Designing an antibody against a DNA alkylation repair enzyme

The target is a DNA alkylation repair enzyme from Sphingomonadaceae: MEFEPELAALIARLCETPLLDRGTAHKLHRAAFEEAFPKMLQGQTFGQAMGGLSILNQPEDAFRAELKSIDNDLGRQIGIVNDALDQWFTKGEAPPPYYAWRIAVILSKAKRKDEEGRFLAAWCKHFGATRGNRYEALADRARKLGVY

The starting antibody Fv, with its heavy chain (HC) and light chain (LC) each numbered sequentially: VH: EVQLQESGPSLVKPSQTLSLTCSVTGDSITKGSRSWIRKFPGNKLEYMGYITKKNETKYHPSLKSRISITRDTSKNQYYLQLNSVTTEDTATYYCASWYGIVWGAGTTVTVSS VL: DIVLTQSPATLSVTPGDSVSLSCRASQSIINKFHWYQQKSHESPRLLIKYAQQLESGIPSRFSGSGSGTDFTLSINSVETEDFGMYFCQQSYKVPFTFGGGTKLEIK

Backbone model:
Amino acid sequence: MEFEPELAALIARLCETPLLDRGTAHKLHRAAFEEAFPKMLQGQTFGQAMGGLSILNQPEDAFRAELKSIDNDLGRQIGIVNDALDQWFTKGEAPPPYYAWRIAVILSKAKRKDEEGRFLAAWCKHFGATRGNRYEALADRARKLGVY
Amino acid sequence: EVQLQESGPSLVKPSQTLSLTCSVTGDSITKGSRSWIRKFPGNKLEYMGYITKKNETKYHPSLKSRISITRDTSKNQYYLQLNSVTTEDTATYYCASWYGIVWGAGTTVTVSS
Amino acid sequence: DIVLTQSPATLSVTPGDSVSLSCRASQSIINKFHWYQQKSHESPRLLIKYAQQLESGIPSRFSGSGSGTDFTLSINSVETEDFGMYFCQQSYKVPFTFGGGTKLEIK
Repeated sequence: MEFEPELAALIARLCETPLLDRGTAHKLHRAAFEEAFPKMLQGQTFGQAMGGLSILNQPEDAFRAELKSIDNDLGRQIGIVNDALDQWFTKGEAPPPYYAWRIAVILSKAKRKDEEGRFLAAWCKHFGATRGNRYEALADRARKLGVY
Repeated sequence: EVQLQESGPSLVKPSQTLSLTCSVTGDSITKGSRSWIRKFPGNKLEYMGYITKKNETKYHPSLKSRISITRDTSKNQYYLQLNSVTTEDTATYYCASWYGIVWGAGTTVTVSS
Repeated sequence: DIVLTQSPATLSVTPGDSVSLSCRASQSIINKFHWYQQKSHESPRLLIKYAQQLESGIPSRFSGSGSGTDFTLSINSVETEDFGMYFCQQSYKVPFTFGGGTKLEIK
């Protein structure tokens, strides 16, 4: 069974990248916020000033339309997760778990269980103990598959 | 551990200037932004203004003509001045770091004749 | 200015009950949304940042959910020390704004 190159690269990235401890993440986020805050005082939104995920820096209707259009687009979900990981490792901004959840759902519905398991194991290495409904749902799924 | 403590008068007469001090310990005020927040009777909270680590300020538009936020880095203190107060300025005043990670204990100011 | 509307204004419960507090934003703030607790004679205390991230030292019975405009704070099995005021706050756009608060009180 052969993984798509983009999925294999994401899994490798998660496996090979050292964990970012909570204290270092907090310091990175504080530093990033303090650089962005003057821009917010000038009228920019948090996302505009911080340079966050492009999908989130849109009007609500455009965001919802794009989210729906990529619902089953594995490549786009992988790309968004990679961009969110960039924000995590440079700015301490925790990745929204929805896009990782979509990867797992797409793989599960396609009956690509080995790929889902490897992705979830790699994801949970970094975020398996992260608090929040969808973070915990991903960890629970990984436990159900026996990989976490 | 970062701590913030407000000090100043508890009673101010209408038309006077309200002056408050925020003393900061455990962190240099040159390392981060700060804000002043007030809580009115009835539990309404309002950001009054912000000051960046580089001493740049932004004020709530409703207060812009009456408010001044300044600092003294040698004393590690922030200051709030609110001119021409009325009874509607009666509130508990807080200084806070960033977007409210750390709050001072608060100081209650009554504006009354 | 972004308006945050909290509901209900007051929530009366018995210790051990599980509760949910609602906050709705007048426009999307994505996840730039935070929950604070304020007990009598204390300053506000950050509970949850960025909608879902539990602050260090906050008990696991607290959780946050939501994104965009609709946000929920949940307390699983309320304890006596949980009674007090709860405020939501957005940091999406200056001026930062608060909701009107929900009072959690003993029944």

Every structure and outcome here is computed, and nothing about binding has been measured.

1. What happens with HC Ser33Asp in CDR-H1 and LC Lys49Leu in the framework? The calculation strongly disfavors the pair, leaving the starting design as the running best. HC Ser33 hydrogen bonds to target Glu34 through both backbone and side chain. Aspartate still rests against target Phe37 but loses those bonds, plausibly because two negative charges repel. LC position 49 has no steady contact either way, so the HC swap is the likelier cause.

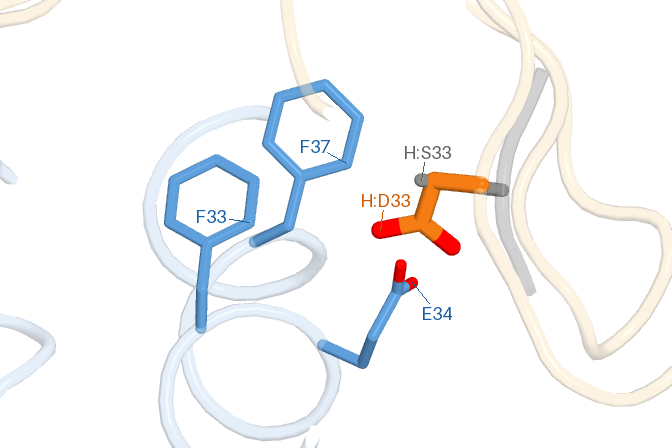
HC Ser33Asp beside target Phe33, Glu34 and Phe37, with the old side chain gray, the new one orange and target residues blue. In every panel, a dashed line is a polar contact in that particular model; the discussion ignores those that don't recur across predictions.

2. How do HC Tyr50Arg in CDR-H2 and LC Ser91Ile in CDR-L3 fare? They are heavily disfavored and dropped. HC Tyr50 lies against target Phe37 and Leu41, while LC Ser91 only grazes target Met40 and Phe46. The variant cannot be placed reliably, so its contacts are unknown. Charged arginine seems a poor substitute for a ring on a greasy patch, but either swap could be responsible.

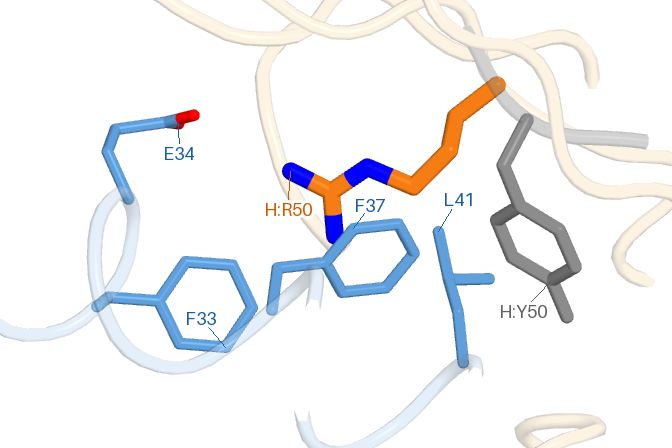
HC Tyr50Arg with target Phe33, Glu34, Phe37 and Leu41.

3. What about LC Lys32Tyr in CDR-L1 with LC Lys93Leu in CDR-L3? The result is about even, and the running best stands. The tyrosine gives up a salt bridge to target Glu93, keeps contact with target Phe46 and adds Gly47. The leucine settles against target Thr45, and HC Tyr99 reaches target Phe46. The added packing may simply offset the lost charge pair.

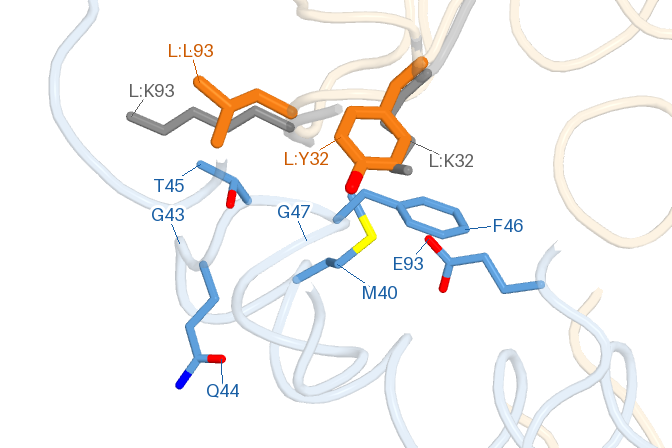
LC Lys32Tyr and Lys93Leu near target Thr45, Phe46, Gly47 and Glu93.

4. What comes of HC Lys31Arg in CDR-H1 plus LC Ser91Trp? This step is disfavored by the calculation and set aside. HC position 31 stays at the fringe. The tryptophan reaches target Phe33 and Phe46, but although some packing appears elsewhere, LC Tyr50 loses target Phe46, and HC Lys53 loses its contact with target Glu34 and its salt bridge to Glu35. The bulky ring may make room for itself by shifting the interface.

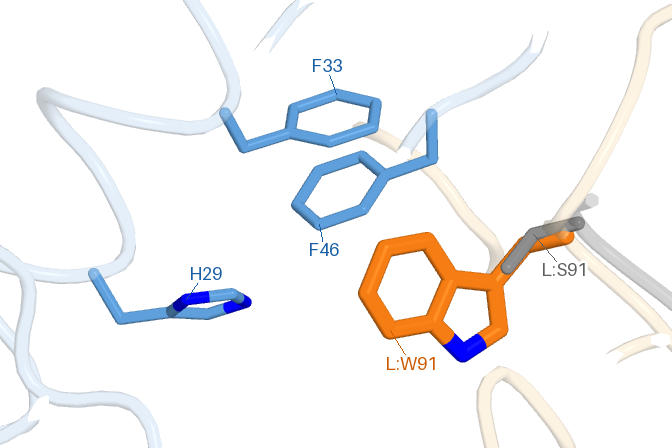
LC Ser91Trp with target His29, Phe33 and Phe46.

5. Do LC Ser28Lys in CDR-L1 and LC Leu54Thr in CDR-L2 change anything? Very little, so neither is kept. The lysine trades a hydrogen bond to target Glu60 for one to the backbone of target Gln58, and lies along Glu60 and Phe63. The threonine touches target Arg131, as leucine does. This looks like an exchange of comparable contacts.

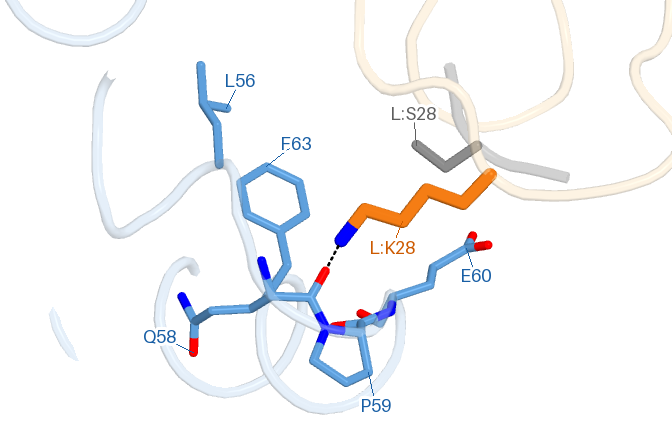
LC Ser28Lys near target Gln58, Glu60 and Phe63.

6. Where do LC Ile30Trp in CDR-L1 and LC Tyr92Leu in CDR-L3 leave the design? Roughly level with the running best, which stays. Isoleucine touches only target Leu56, whereas tryptophan bonds to that residue's backbone and also spreads over target Asn57, Gln58, Pro59 and Phe63. LC Leu92 preserves the contact with target Thr45 and the backbone bond to Phe46. The contacts do not explain why the broader footprint brings no gain.

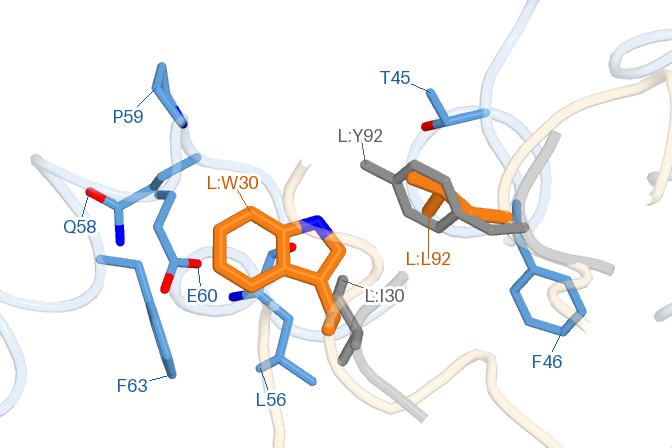
LC Ile30Trp and Tyr92Leu with target Thr45, Phe46, Leu56, Gln58 and Phe63.

7. What is the effect of HC Gly32Ala in CDR-H1 with LC Leu54Ser? The calculation has no real preference, and both are left behind. The alanine merely brushes target Arg30 and Glu34. The serine keeps contact with target Arg131 and adds a hydrogen bond, which may be worth little if it replaces bonds to water.

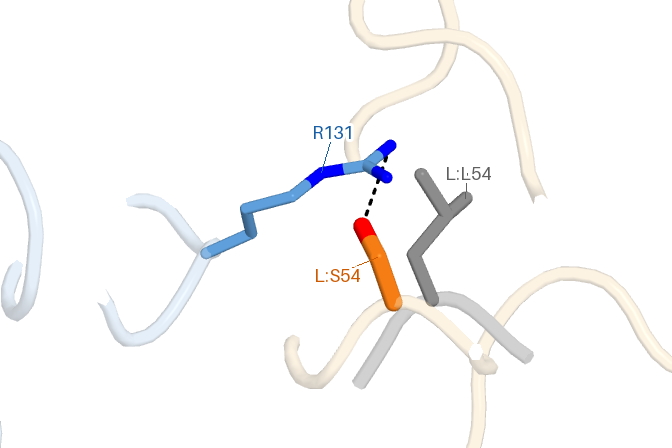
LC Leu54Ser beside target Arg131.

8. How does LC Lys32Tyr do alongside HC Lys31Glu? It is a near tie, so the running best is unchanged. Tyrosine again exchanges the salt bridge to target Glu93 for contact with Gly47 while staying on Phe46. The glutamate only skims target Arg30 and Glu34, which suggests that its charge matters little here.

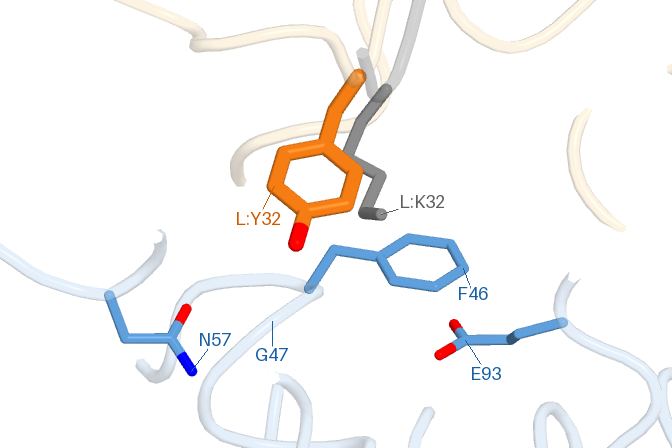
LC Lys32Tyr with target Phe46, Gly47, Asn57 and Glu93.

9. What follows from LC Glu55Gln in CDR-L2 and LC Ser91Tyr? The pair is disfavored and discarded. Neither residue at LC position 55 holds a contact. The new tyrosine leans on target Phe46, while LC Tyr50 loses both that residue and its hydrogen bond to target His29. As in step 4, a ring at LC position 91 seems to displace a neighbor.

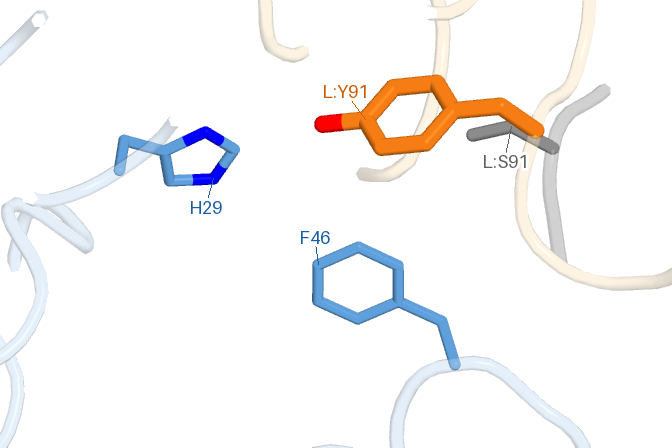
LC Ser91Tyr near target His29 and Phe46.

10. How about LC Gln52Val in CDR-L2 with LC Tyr92Asn? The calculation favors them, and both enter the running best. The valine remains in light contact around target Arg131 to Asn133, now also brushing Pro97 and Tyr135. The asparagine keeps the backbone bond to target Phe46 but, in this model, lacks tyrosine's packing against Thr45. These contacts offer no clear reason for the gain, and neither swap can be credited alone.

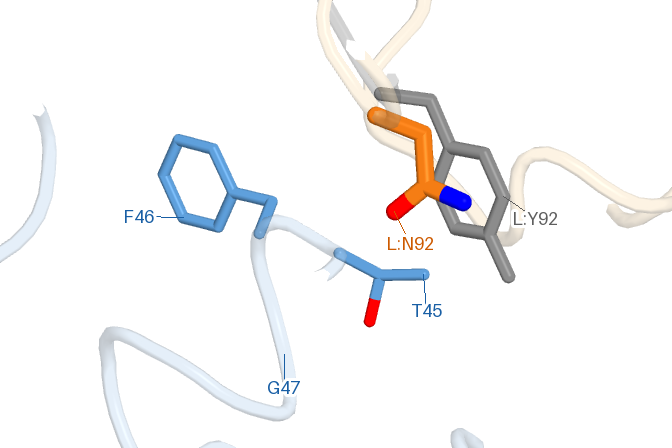
LC Tyr92Asn with target Thr45, Phe46 and Gly47.

11. What do HC Lys31Ser and the CDR-H2 swap HC Thr57Leu bring? No appreciable change, so they are not carried forward. The serine forms a hydrogen bond to target Arg30, while HC position 57 makes no lasting contact before or after. Once more, an extra bond at the edge appears to count for little.

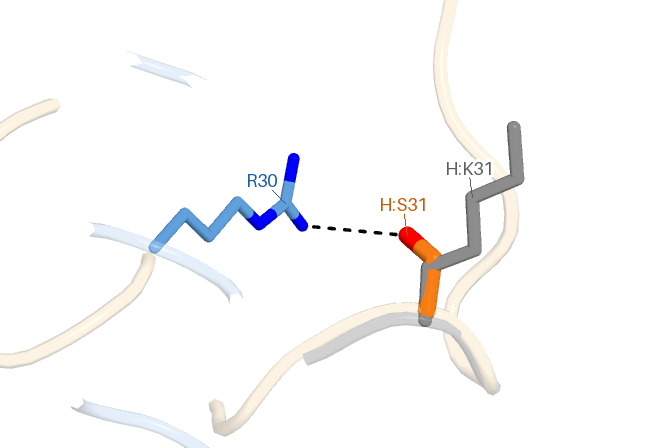
HC Lys31Ser beside target Arg30.

12. What if LC Lys32Tyr is paired with LC Ile30Leu? This combination is favored by the calculation and becomes the running best. The leucine extends from target Leu56 to Asn57. The tyrosine covers target Phe46 and Gly47, and this time also touches Glu93, replacing the salt bridge with a hydrogen bond. Elsewhere, LC Val52, Ser60 and Ser63 pick up target Pro97, Arg131 and Asn133, respectively, while some contacts lapse, including HC Tyr50 on target Leu41. Retaining target Glu93 may distinguish this from steps 3 and 8, though both the partner swap and the background differ.

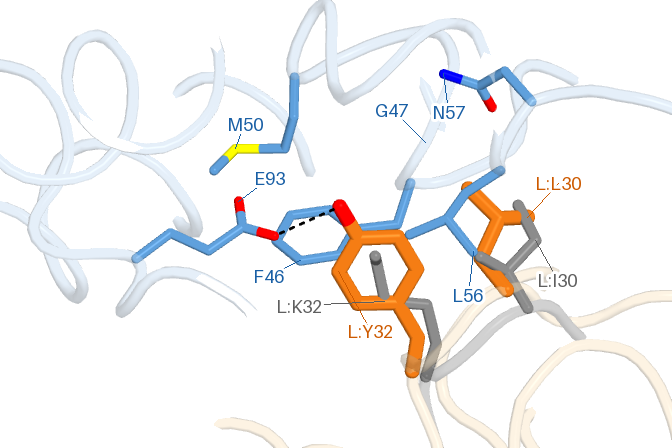
LC Lys32Tyr and Ile30Leu with target Phe46, Gly47, Leu56, Asn57 and Glu93.

13. How does the design respond to HC Glu56Asp in CDR-H2 and LC Leu30Phe? The variant is disfavored, and the running best holds. The shorter aspartate loses a faint touch on target Pro38. Phenylalanine adds target Gln58, but LC Tyr32 lets go of target Glu93 and HC Trp98 of target His29. The larger ring may gain its reach at the expense of more useful contacts.

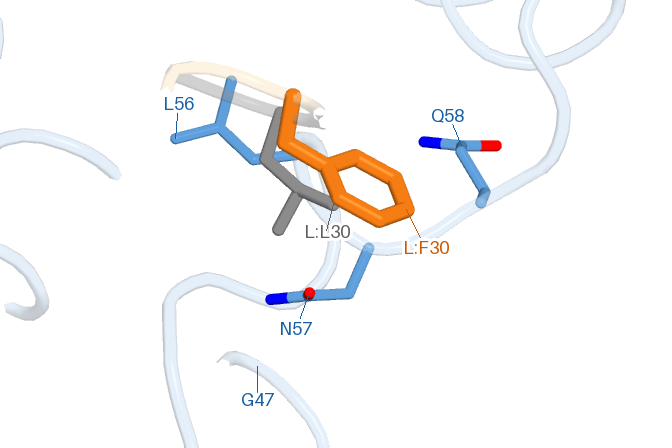
LC Leu30Phe near target Gly47, Leu56, Asn57 and Gln58.

14. What does LC Leu30Ile do together with LC Gln53Met in CDR-L2? The calculation disfavors this step, so neither swap stays. Returning to isoleucine gives up target Asn57, while methionine keeps target Tyr135 and adds Ala94. HC Trp98 loses target His29, and LC Ser63 and Ser67 lose their packing against target Asn133 and Phe63. Side-chain branching at LC position 30 may matter, but the methionine could share the blame.

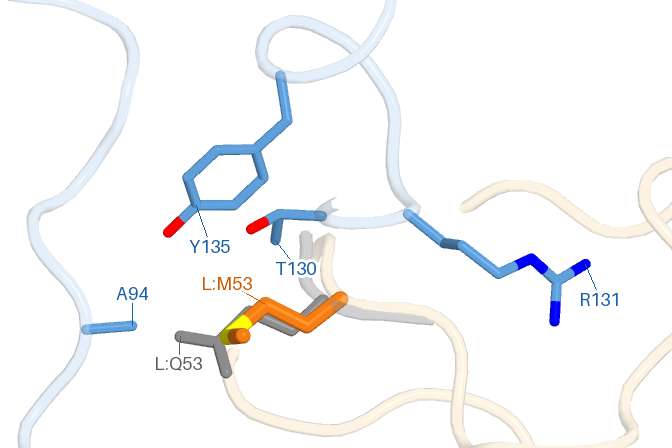
LC Gln53Met with target Ala94, Thr130, Arg131 and Tyr135.

15. What happens with LC Ser56Glu in CDR-L2 and LC Asn92Leu? They are strongly disfavored and not adopted. The glutamate only grazes target Arg22 and Arg131. In the running best, LC Asn92 now touches target Thr45, and its side chain hydrogen bonds to the backbone of target Phe46 and Gly47. Leucine keeps the packing and the backbone-to-backbone bond but cannot make those side-chain bonds. LC Tyr32 also loses target Glu93, and LC Ser60 its bond to target Arg131. These polar losses probably outweigh the contacts gained elsewhere.

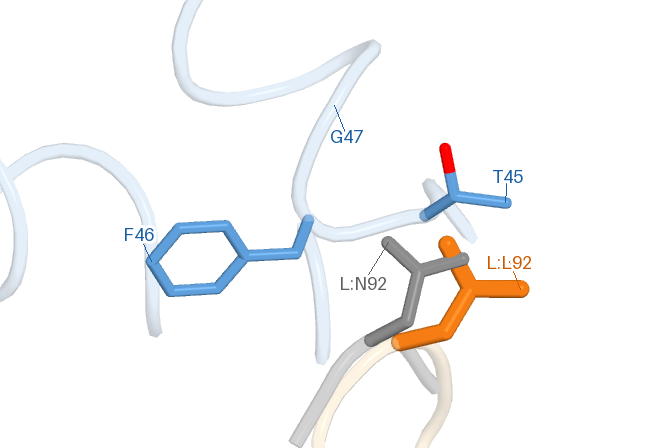
LC Asn92Leu beside target Thr45, Phe46 and Gly47.

The overall best comes from step 12 and is strongly favored over the start by the calculation, with a confidently predicted interface. It carries LC Ile30Leu, Lys32Tyr, Gln52Val and Tyr92Asn: VH: EVQLQESGPSLVKPSQTLSLTCSVTGDSITKGSRSWIRKFPGNKLEYMGYITKKNETKYHPSLKSRISITRDTSKNQYYLQLNSVTTEDTATYYCASWYGIVWGAGTTVTVSS VL: DIVLTQSPATLSVTPGDSVSLSCRASQSILNYFHWYQQKSHESPRLLIKYAVQLESGIPSRFSGSGSGTDFTLSINSVETEDFGMYFCQQSNKVPFTFGGGTKLEIK

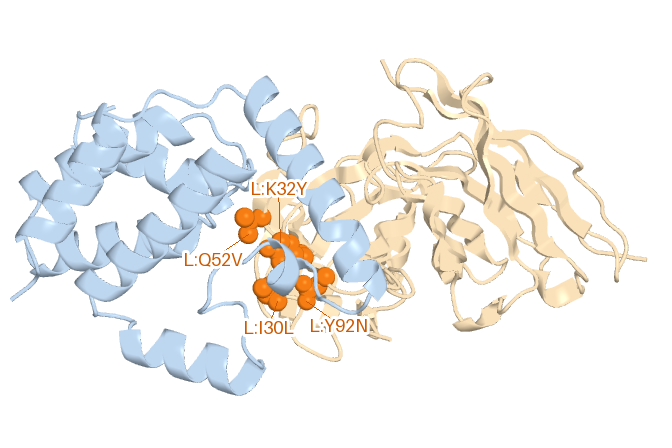
The whole final complex, with the target pale blue, the binder pale orange and side chains that differ from the start as orange spheres.

So what does this target want? The predictions favor aromatic and hydrophobic cover for its helical face. HC Trp98 and Tyr99 meet target Phe33, HC Tyr50 and LC Phe96 meet target Phe37, and LC Val94 meets target Met40 and Leu41. Beside them, acidic HC Asp27 pairs with target Arg30, and small, neutral HC Ser33 hydrogen bonds to target Glu34.

Around target Phe46, the favored design combines close fit with hydrogen bonding. LC position 92 offers an amide to the target backbone, LC position 32 a tyrosine that reaches target Glu93, and LC position 30 a leucine against target Leu56 and Asn57. Farther along, LC Val52 sits on target Pro97, while nearby loop and framework residues bond to target Arg131. The retained swaps arrive in pairs, so their individual shares remain uncertain.

With the same caution, the predictions argue against an acid at HC position 33, arginine at HC position 50, large rings at LC position 91 and leucine in place of LC Asn92. Extra contacts alone are a poor guide, and a swap is best judged also by what its neighbors keep or lose.